User: The target is bacterial ribonuclease VapC: MVILDTNVLSELMRPVPEQVVAAWADSQPRRSLYTATIVQAEILAGVATLPKGQRRQLLEQRVRAIFDEVLSDRVLPISEGAAKCYAQIYAVRRDLGRPISMPDGFIAAVAMEHGATIATRDTGGFEGLGLQLINPWRA

The starting antibody Fv, numbered sequentially along each chain, is: VH: QVQLVQSGAEVKKPGSSVKVSCKASGYTGTLSVISWVRQAPGQGLEWIGGIVPAYGTANYNAKFQGRVTITVDKSTTTAYMELSSLRSEDTAVYFCARLYFDESGSFKIVWGQGTTVTVSS VL: DIQMTQSPSSLSASVGDRVTITCKASQSVSPWLAWYQQKPGKAPKFLIYAADDLASGVPDRFSGSGSGTDFTLTISSLQPEDFATYFCQQSFSDVYTFGQGTKLEIK

Here is the predicted structure of the unmutated complex.
């Protein structure tokens, strides 16, 4: 199980994604690719703030292709179990003097709850949590 | 094994169009770009355009904008490149290509065998 | 479109020589630069991706370096099979562009 961070999905949603990131994603078993509802919310909010026009329209098409076809209902919610993991993550990162943002904290919490790997460009943002991390740009 | 198999050579008259196919086998991914590249006799490589199968939308080199259409049929894993209003300078070998990440953790590019298009009167 | 300029356009060298080919982009493409080798009548062969990473099956006498707008392909000890034409390509933008090529010939 691999949870795709916002920066990975945003790259894949470019008209032509970076070749190495796209090829890495294609090499993964399709059923192993997940994301979290907090990531979906960030992407949808980003689209909602774009001016109307062809660029937005084409991005909306790519967003639908990702969530409806590529991920195919593999968007994990923030559960009560994830909330407990979040509290633990928040405390650990605060104690390290490296506080984690709420969105990244919930991504980490969902990953911890499911024993999942996080795919992200910013592996440093998730350090110190005992999570498995992959950077598709350097895979 | 990942392979790209292209349609056969074509001889065309100026002003007509050509449609080259590129069928993928051994590769099930939809996110990496399928590129079309051509090479005229004695010339360098020229990127025509590319398509991401998951999205079905293409990007084109400005030189070809308005004359080229790249499409994909996901059900048959086949990409198509159609070039219209053919000129003698469109005489070239046309390749499809795709990057993939292999089991060893290394990147490879797969090229189709090439399709020779000759434009002559 | 991003312009890619290779230097030199052609080069003569002997087996065992160290060879350097350069590629300059009209804007930063770092690190998204690839190098290809092409022999007559064949499709190009992938050598280097991401400026400095060897593709699968490429001998370690090939190396890539550079950042920003300036990139270099180096062959540390030229072998008979290395006489070919070499291309750089950027994949930073949505429209990939090739350099004009560098023909490496036997001296």
């Amino acid at each position: 199980m691999v949870i795709l961070d916002t920066n990975v999905l945003s790259e894949l949603m470019r008209p032509v994604p970076e070749q190495v990131v796209a090829a890495w994603a294609d090499s993964q078993p399709r059923r192993s690719l997940y994301t979290a509802t907090i990531v979906q919310a960030e992407i949808l909010a980003g689209v909602a703030t774009l001016p109307k026009g062809q660029r937005r329209q084409l991005l909306e098409q790519r967003v639908r292709a990702i969530f409806d076809e590529v991920l195919s209902d593999r968007v994990l919610p923030i559960s009560e179990g994830a909330a407990k993991c979040y509290a633990q993550i928040y405390a650990v990162r605060r104690d390290l003097g490296r506080p984690i943002s709420m969105p990244d904290g919930f991504i980490a919490a969902v990953a911890m709850e499911h024993g999942a790997t996080i795919a992200t460009r910013d592996t440093g943002g998730f350090e110190g949590l005992g999570l498995q991390l992959i950077n598709p740009w350097r895979a | 094994q990942v392979q790209l198999v292209q349609s056969g050579a074509e001889v065309k008259k100026p002003g007509s169009s050509v449609k080259v196919s590129c069928k993928a086998s051994g590769y099930t991914g939809t996110l990496s770009v399928i590129s079309w590249v051509r090479q005229a006799p004695g010339q360098g490589l020229e990127w025509i355009g590319g398509i991401v199968p998951a999205y079905g939308t293409a990007n084109y080199n400005a030189k070809f904008q308005g004359r080229v259409t790249i499409t994909v049929d996901k059900s048959t894993t086949t990409a198509y490149m159609e070039l219209s209003s053919l000129r003698s300078e469109d005489t070239a070998v046309y390749f499809c290509a795709r990057l993939y990440f292999d089991e060893s953790g290394s990147f490879k590019i797969v090229w189709g065998q090439g399709t020779t298009v000759t434009v002559s009167s | 479109d991003i312009q890619m300029t290779q230097s030199p356009s052609s080069l003569s060298a002997s087996v065992g020589d160290r060879v350097t080919i350069t590629c300059k982009a009209s804007q930063s493409v770092s690190p998204w630069l690839a190098w290809y080798q092409q022999k007559p009548g064949k499709a190009p062969k992938f050598l280097i991706y991401a400026a400095d990473d060897l593709a699968s099956g490429v001998p370690d006498r090939f190396s890539g370096s550079g950042s920003g707008t300036d990139f270099t392909l180096t062959i540390s000890s030229l072998q008979p099979e290395d006489f070919a034409t070499y291309f750089c390509q950027q994949s930073f933008s949505d429209v990939y562009t090739f350099g004009q090529g560098t023909k490496l010939e036997i001296k």

All structures and binding effects here are computed predictions, not experimental measurements.

What happens with VH Leu31Asn and VL Asp94Arg together?

Expert: VH Leu31 rests against target Leu12 and Val70, and its backbone hydrogen-bonds to Asp26. VL Asp94 forms a salt bridge with target Arg14 and touches Pro15. The mutant is predicted to bind far more weakly, so the starting design remains the parent. No reliable pose emerges. Lost hydrophobic contact or repulsion from Arg14 could each be responsible.

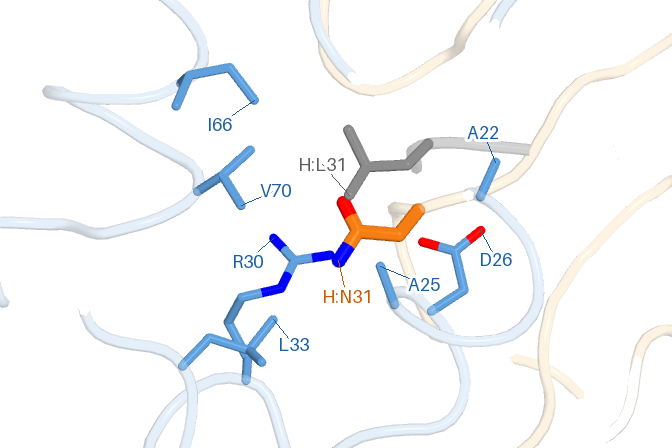
VH Leu31Asn is overlaid on the parent's pose, with the old side chain gray, the new one orange and target residues, including Asp26 and Val70, blue. Only one of the repeated predictions is pictured each time, with dashes for its possible hydrogen bonds; the description keeps to bonds found in a majority of the models.

User: What about VH Ser32Lys?

Expert: VH Ser32 touches target Ala22 and hydrogen-bonds to Asp26 through both backbone and side chain. The calculation strongly disfavors lysine and cannot place the mutant with confidence. Although its charge complements Asp26, lysine is probably too long for this spot.

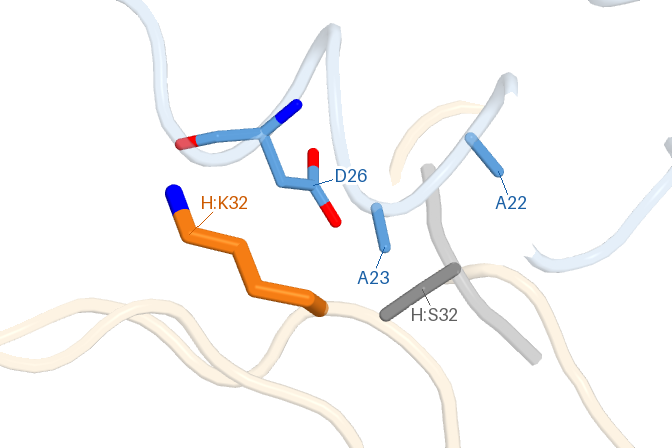
VH Ser32Lys is overlaid on the parent's pose beside target Ala22, Ala23 and Asp26.

User: And VL Tyr49Glu with VL Phe92Met?

Expert: VL Tyr49, a framework residue, lies against target Val20, while the VL Phe92 backbone hydrogen-bonds to target Arg14. The modelled interface deteriorates sharply, leaving no dependable pose. A charge beside hydrophobic Val20 is a plausible cause, but the effects of the edits cannot be separated.

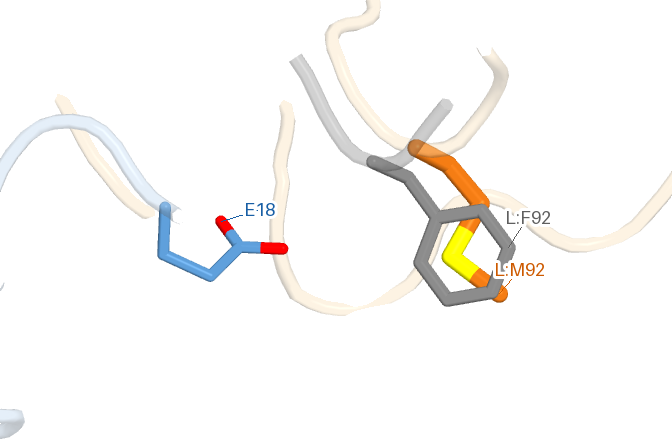
VL Phe92Met is superimposed on the parent's pose near target Glu18.

User: How does VH Tyr27His fare?

Expert: VH Tyr27 leans on target Asp26 and hydrogen-bonds to it. Predicted binding is essentially unchanged, and the parent stays. Histidine makes no lasting target contact, but VH Arg98 gains a salt bridge to Asp26, which may compensate.

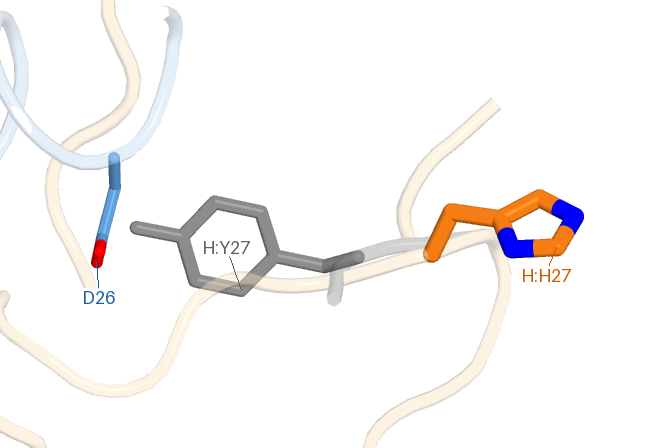
VH Tyr27His is shown with target Asp26.

User: What do VL Tyr49Asp and VL Asp94Met do together?

Expert: VL Tyr49 contacts target Val20, and VL Asp94 pairs with target Arg14 while touching Pro15. This mutant is heavily disfavored by the calculation, and its placement is uncertain. Putting an acid beside Val20 and removing Arg14's charge partner could both be costly.

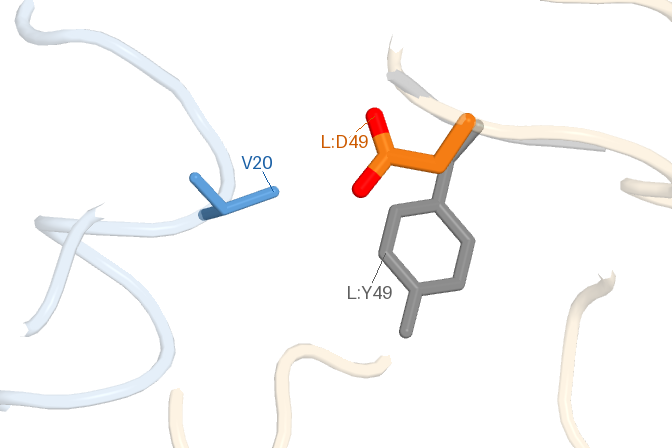
VL Tyr49Asp is overlaid on the parent's pose next to target Val20.

User: How about VH Val52Trp plus VL Phe92Tyr?

Expert: VH Val52 only grazes target Pro15, Val16 and Pro17, and VL Phe92 has its backbone bond to target Arg14. Much weaker binding is predicted, with no trustworthy pose. Tryptophan may crowd this target loop, though a contribution from the tyrosine cannot be excluded.

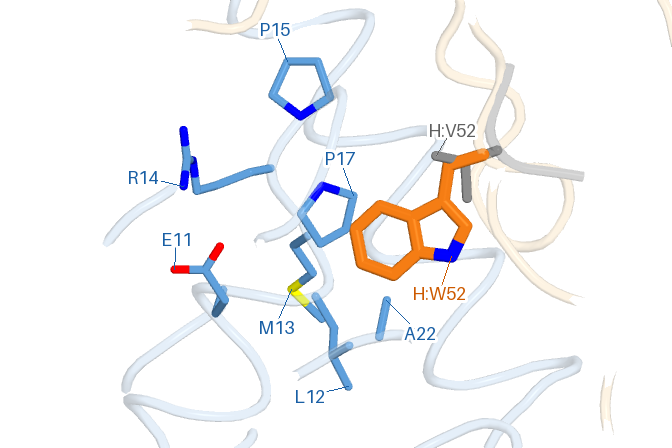
VH Val52Trp is superimposed on the parent's pose near target Leu12, Arg14, Pro15 and Pro17.

User: What follows from VL Tyr96Arg?

Expert: VL Tyr96 sits against target Val16 and Gln19. The modelled interface deteriorates, so tyrosine stays. Arginine keeps the Val16 contact and hydrogen-bonds to the target Pro17 backbone, but leaves Gln19. VL Asp94 gains contact with Val16, while VH Ser32 loses target Ala22 and its side-chain bond to Asp26. The ring probably seats this loop better than a flexible, charged chain does.

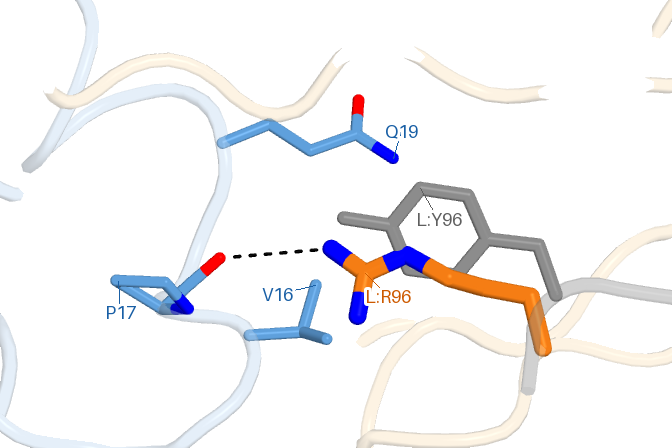
VL Tyr96Arg is shown with target Val16, Pro17 and Gln19.

User: And VL Trp32Tyr?

Expert: VL Trp32 lies against target Glu18 and Trp137. The mutant is predicted to bind more tightly and becomes the parent. Tyrosine keeps those contacts and adds a hydrogen bond to target Arg121, suggesting that a ring with a hydroxyl suits this partly charged patch. Among shifts elsewhere, VH Arg98 gains a salt bridge to target Asp26 and VH Phe107 reaches target Ala139, while VH Asn59 loses target Val16.

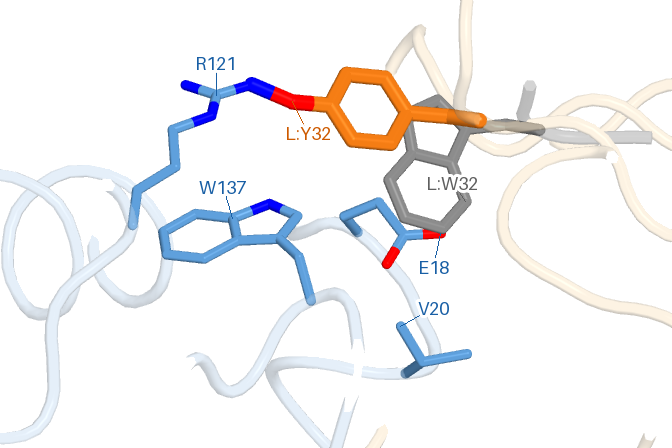
VL Trp32Tyr is shown among target Glu18, Val20, Arg121 and Trp137.

User: What does VL Asp94Leu do?

Expert: In this parent, VL Asp94 touches target Val16. Leucine is disfavored by the calculation and is not kept. It also touches Val16, but VH Val33 loses target Val16 and Pro17 while gaining a backbone bond to Gln19. Aspartate may better suit the neighborhood of target Arg14, although this parent shows no salt bridge between them.

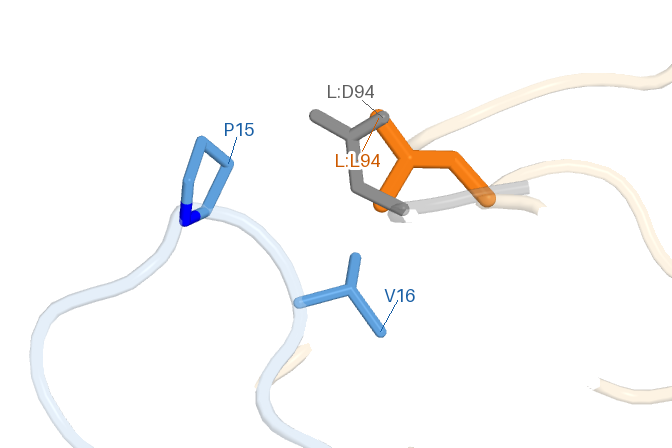
VL Asp94Leu appears beside target Pro15 and Val16.

User: What about VH Leu31Phe?

Expert: VH Leu31 contacts target Val70 and bonds to Asp26 through its own backbone. The mutant is predicted to bind more weakly, so leucine remains. Phenylalanine keeps these contacts and adds target Leu12, Ala22 and Ile66, but VH Ser32 loses its side-chain bond to Asp26 and VH Val33 loses target Pro17. The larger ring seems to gain contact by displacing its neighbors.

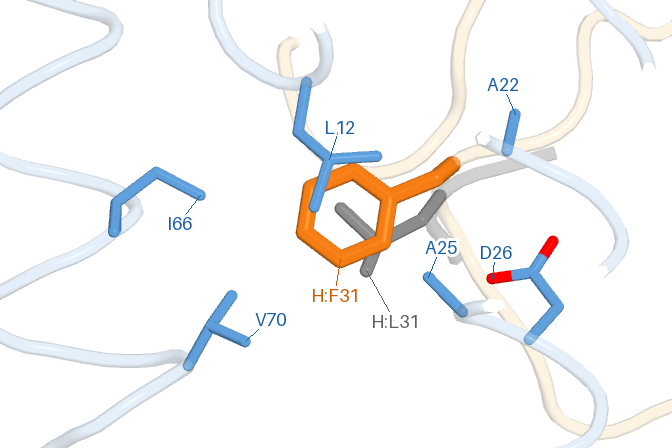
VH Leu31Phe is shown with target Leu12, Ala22, Asp26, Ile66 and Val70.

User: How do VH Val33Pro and VH Ala54Leu fare together?

Expert: VH Val33 rests on target Val16 and Pro17, while VH Ala54 scarcely reaches target Ala65 and Glu69. The modelled interface improves, and both edits enter the parent. Proline retains valine's contacts, and leucine settles against Ala65 and Glu69. VH Leu31 regains target Leu12, although the VH Ser32 and Arg98 side chains release target Asp26. Proline may stiffen its loop and leucine may fill a gap, but neither can be credited alone.

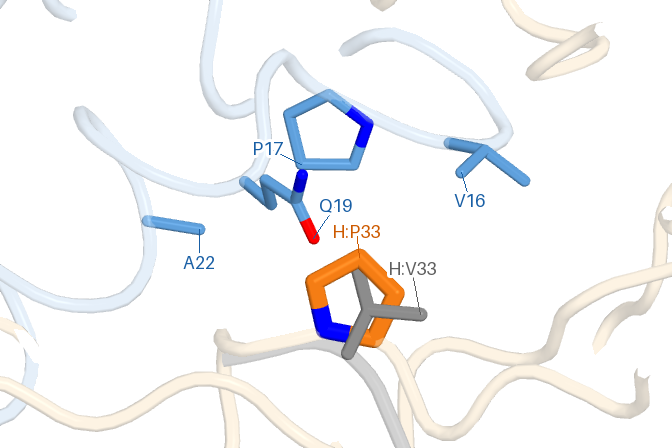
VH Val33Pro is shown with target Val16, Pro17, Gln19 and Ala22.

User: What happens with VL Asp53Lys?

Expert: VL Asp53 forms a salt bridge with target Arg138. The calculation rates the mutant about level with the parent, which is retained. Lysine lies along Arg138 and hydrogen-bonds to its backbone, while VL Ala50 loses contact with it. The new interactions may offset the lost charge pair.

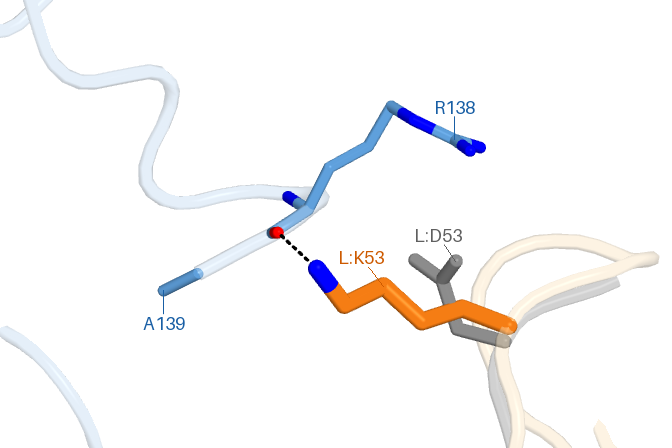
VL Asp53Lys appears beside target Arg138 and Ala139.

User: And VL Phe92Asp?

Expert: VL Phe92 hydrogen-bonds through its backbone to target Arg14. The modelled interface holds steady, and the edit is not kept. Aspartate makes the same bond, which presumably depends little on the side chain.

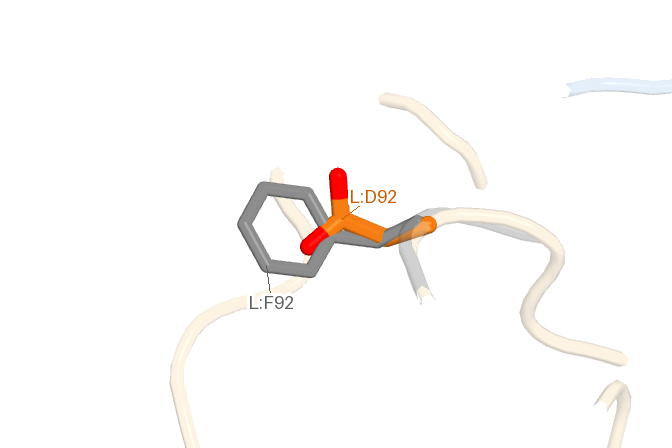
VL Phe92Asp is shown with no target residue close enough to draw.

User: What does VH Leu99Gly do?

Expert: VH Leu99 sits against target Gln19, Val20 and Ala23. Tighter binding is predicted, making this mutant the parent. The glycine backbone hydrogen-bonds to Gln19, and VH Trp47, Asn59 and Phe101 gain contact with target Val16, Pro15 and Val20, respectively. Some contacts disappear, including a hydrogen bond from VL Tyr36 to Gln19. Removing the side chain may let the target helix and adjoining loop settle closer.

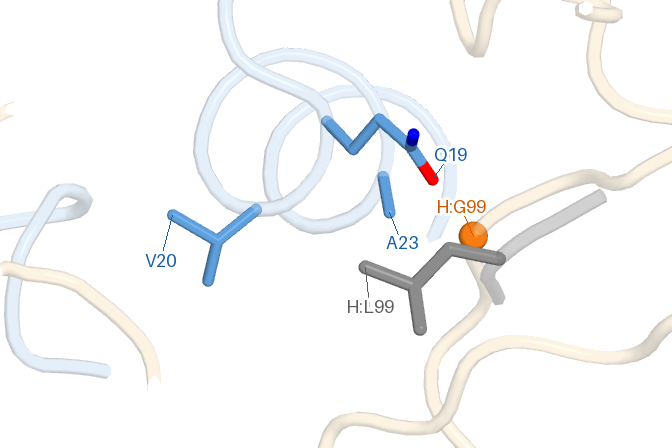
VH Leu99Gly is shown with target Gln19, Val20 and Ala23.

User: How about VH Leu31Lys with VH Phe107Leu?

Expert: VH Leu31 now touches target Ala25 and Val70 and keeps its backbone bond to Asp26. VH Phe107 covers target Gln19, Val20 and Ala23. The modelled interface deteriorates severely, and neither edit is kept. Without a credible pose the cause is uncertain, but lysine brings charge to a nonpolar patch and leucine may cover the helix less well.

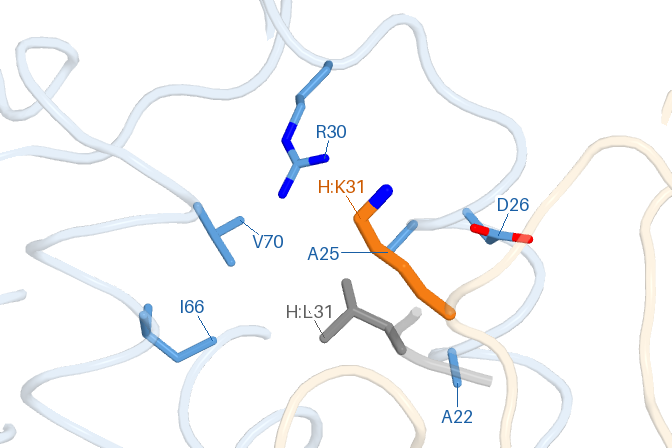
VH Leu31Lys is overlaid on the parent's pose near target Ala25, Asp26, Arg30 and Val70.

User: What does VL Phe92Asp do in the current parent?

Expert: VL Phe92 still has its backbone bond to target Arg14. Predicted binding again hardly moves, so phenylalanine stays. Aspartate preserves that bond. Hydrogen bonds from VL Tyr32 to target Glu11 and from VL Tyr96 to the target Val16 backbone disappear, apparently at little cost.

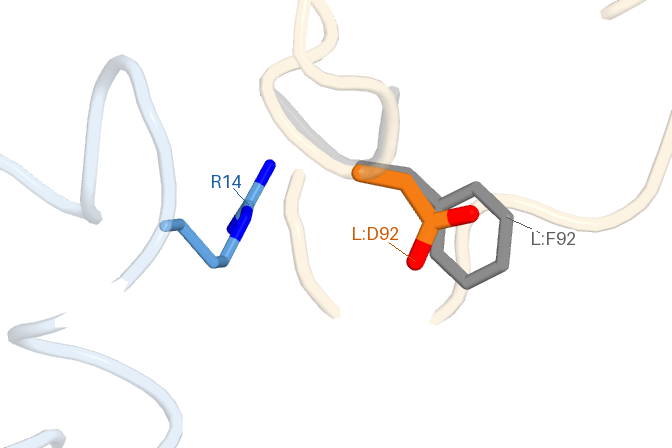
VL Phe92Asp appears beside target Arg14.

User: And VL Ser30Trp?

Expert: VL Ser30 has no persistent contact with the target. The calculation shows no clear preference, and the parent stands. Tryptophan only brushes target Arg121 and Arg138, probably too lightly to matter.

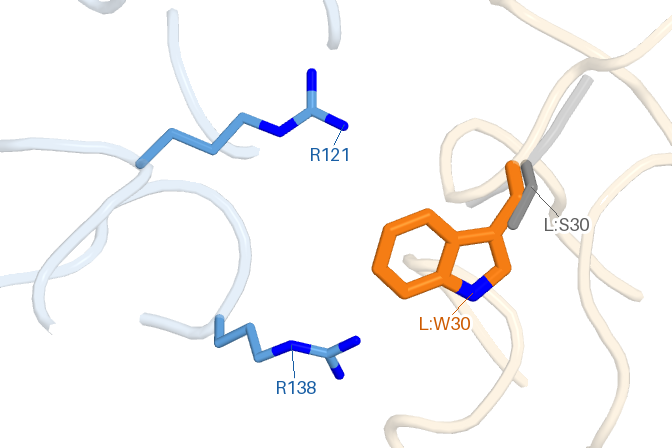
VL Ser30Trp is shown near target Arg121 and Arg138.

User: Which design is best overall?

Expert: The calculation favors the one carrying VH Val33Pro, VH Ala54Leu, VH Leu99Gly and VL Trp32Tyr, which is predicted to bind far more tightly than the start: VH: QVQLVQSGAEVKKPGSSVKVSCKASGYTGTLSPISWVRQAPGQGLEWIGGIVPLYGTANYNAKFQGRVTITVDKSTTTAYMELSSLRSEDTAVYFCARGYFDESGSFKIVWGQGTTVTVSS VL: DIQMTQSPSSLSASVGDRVTITCKASQSVSPYLAWYQQKPGKAPKFLIYAADDLASGVPDRFSGSGSGTDFTLTISSLQPEDFATYFCQQSFSDVYTFGQGTKLEIK

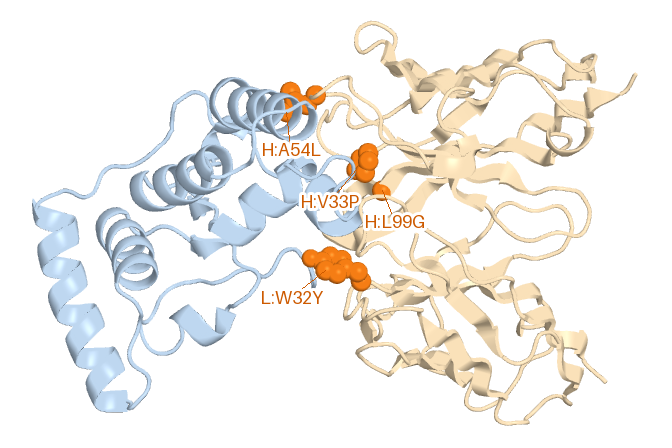
The whole final complex shows the target in pale blue and the binder in pale orange, with side chains that differ from the start as orange spheres.

User: What does this target want from a binder?

Expert: The predictions favor a close fit along the target from Arg14 to Ser27. On the helical part, that means aromatic VH Phe101 and Phe107 over target Val20 and Ala23, with glycine at VH 99 offering its backbone to Gln19. Target Asp26 is held by the backbones of VH Thr30, Leu31 and Ser32, where a medium hydrophobic side chain at 31 and a small one at 32 are preferred. On the loop, the predictions favor acidic VL Asp94 near target Arg14 and aromatic VL Tyr96 against Val16.

Around this core, they favor VL Tyr32 hydrogen-bonding to target Arg121, and VH Pro33 and Leu54 as a pair. VH Tyr55 lies against target Arg62, Ala65 and Ile66, though no mutant tests it. VH 27 and VL 30, 53 and 92 tolerate the single edits tried.

The calculation argues against phenylalanine at VH 31, lysine at VH 32, leucine at VL 94 and arginine at VL 96. Polar residues at VH 31, acids at VL 49 and tryptophan at VH 52 also look risky, although that evidence comes only from paired edits.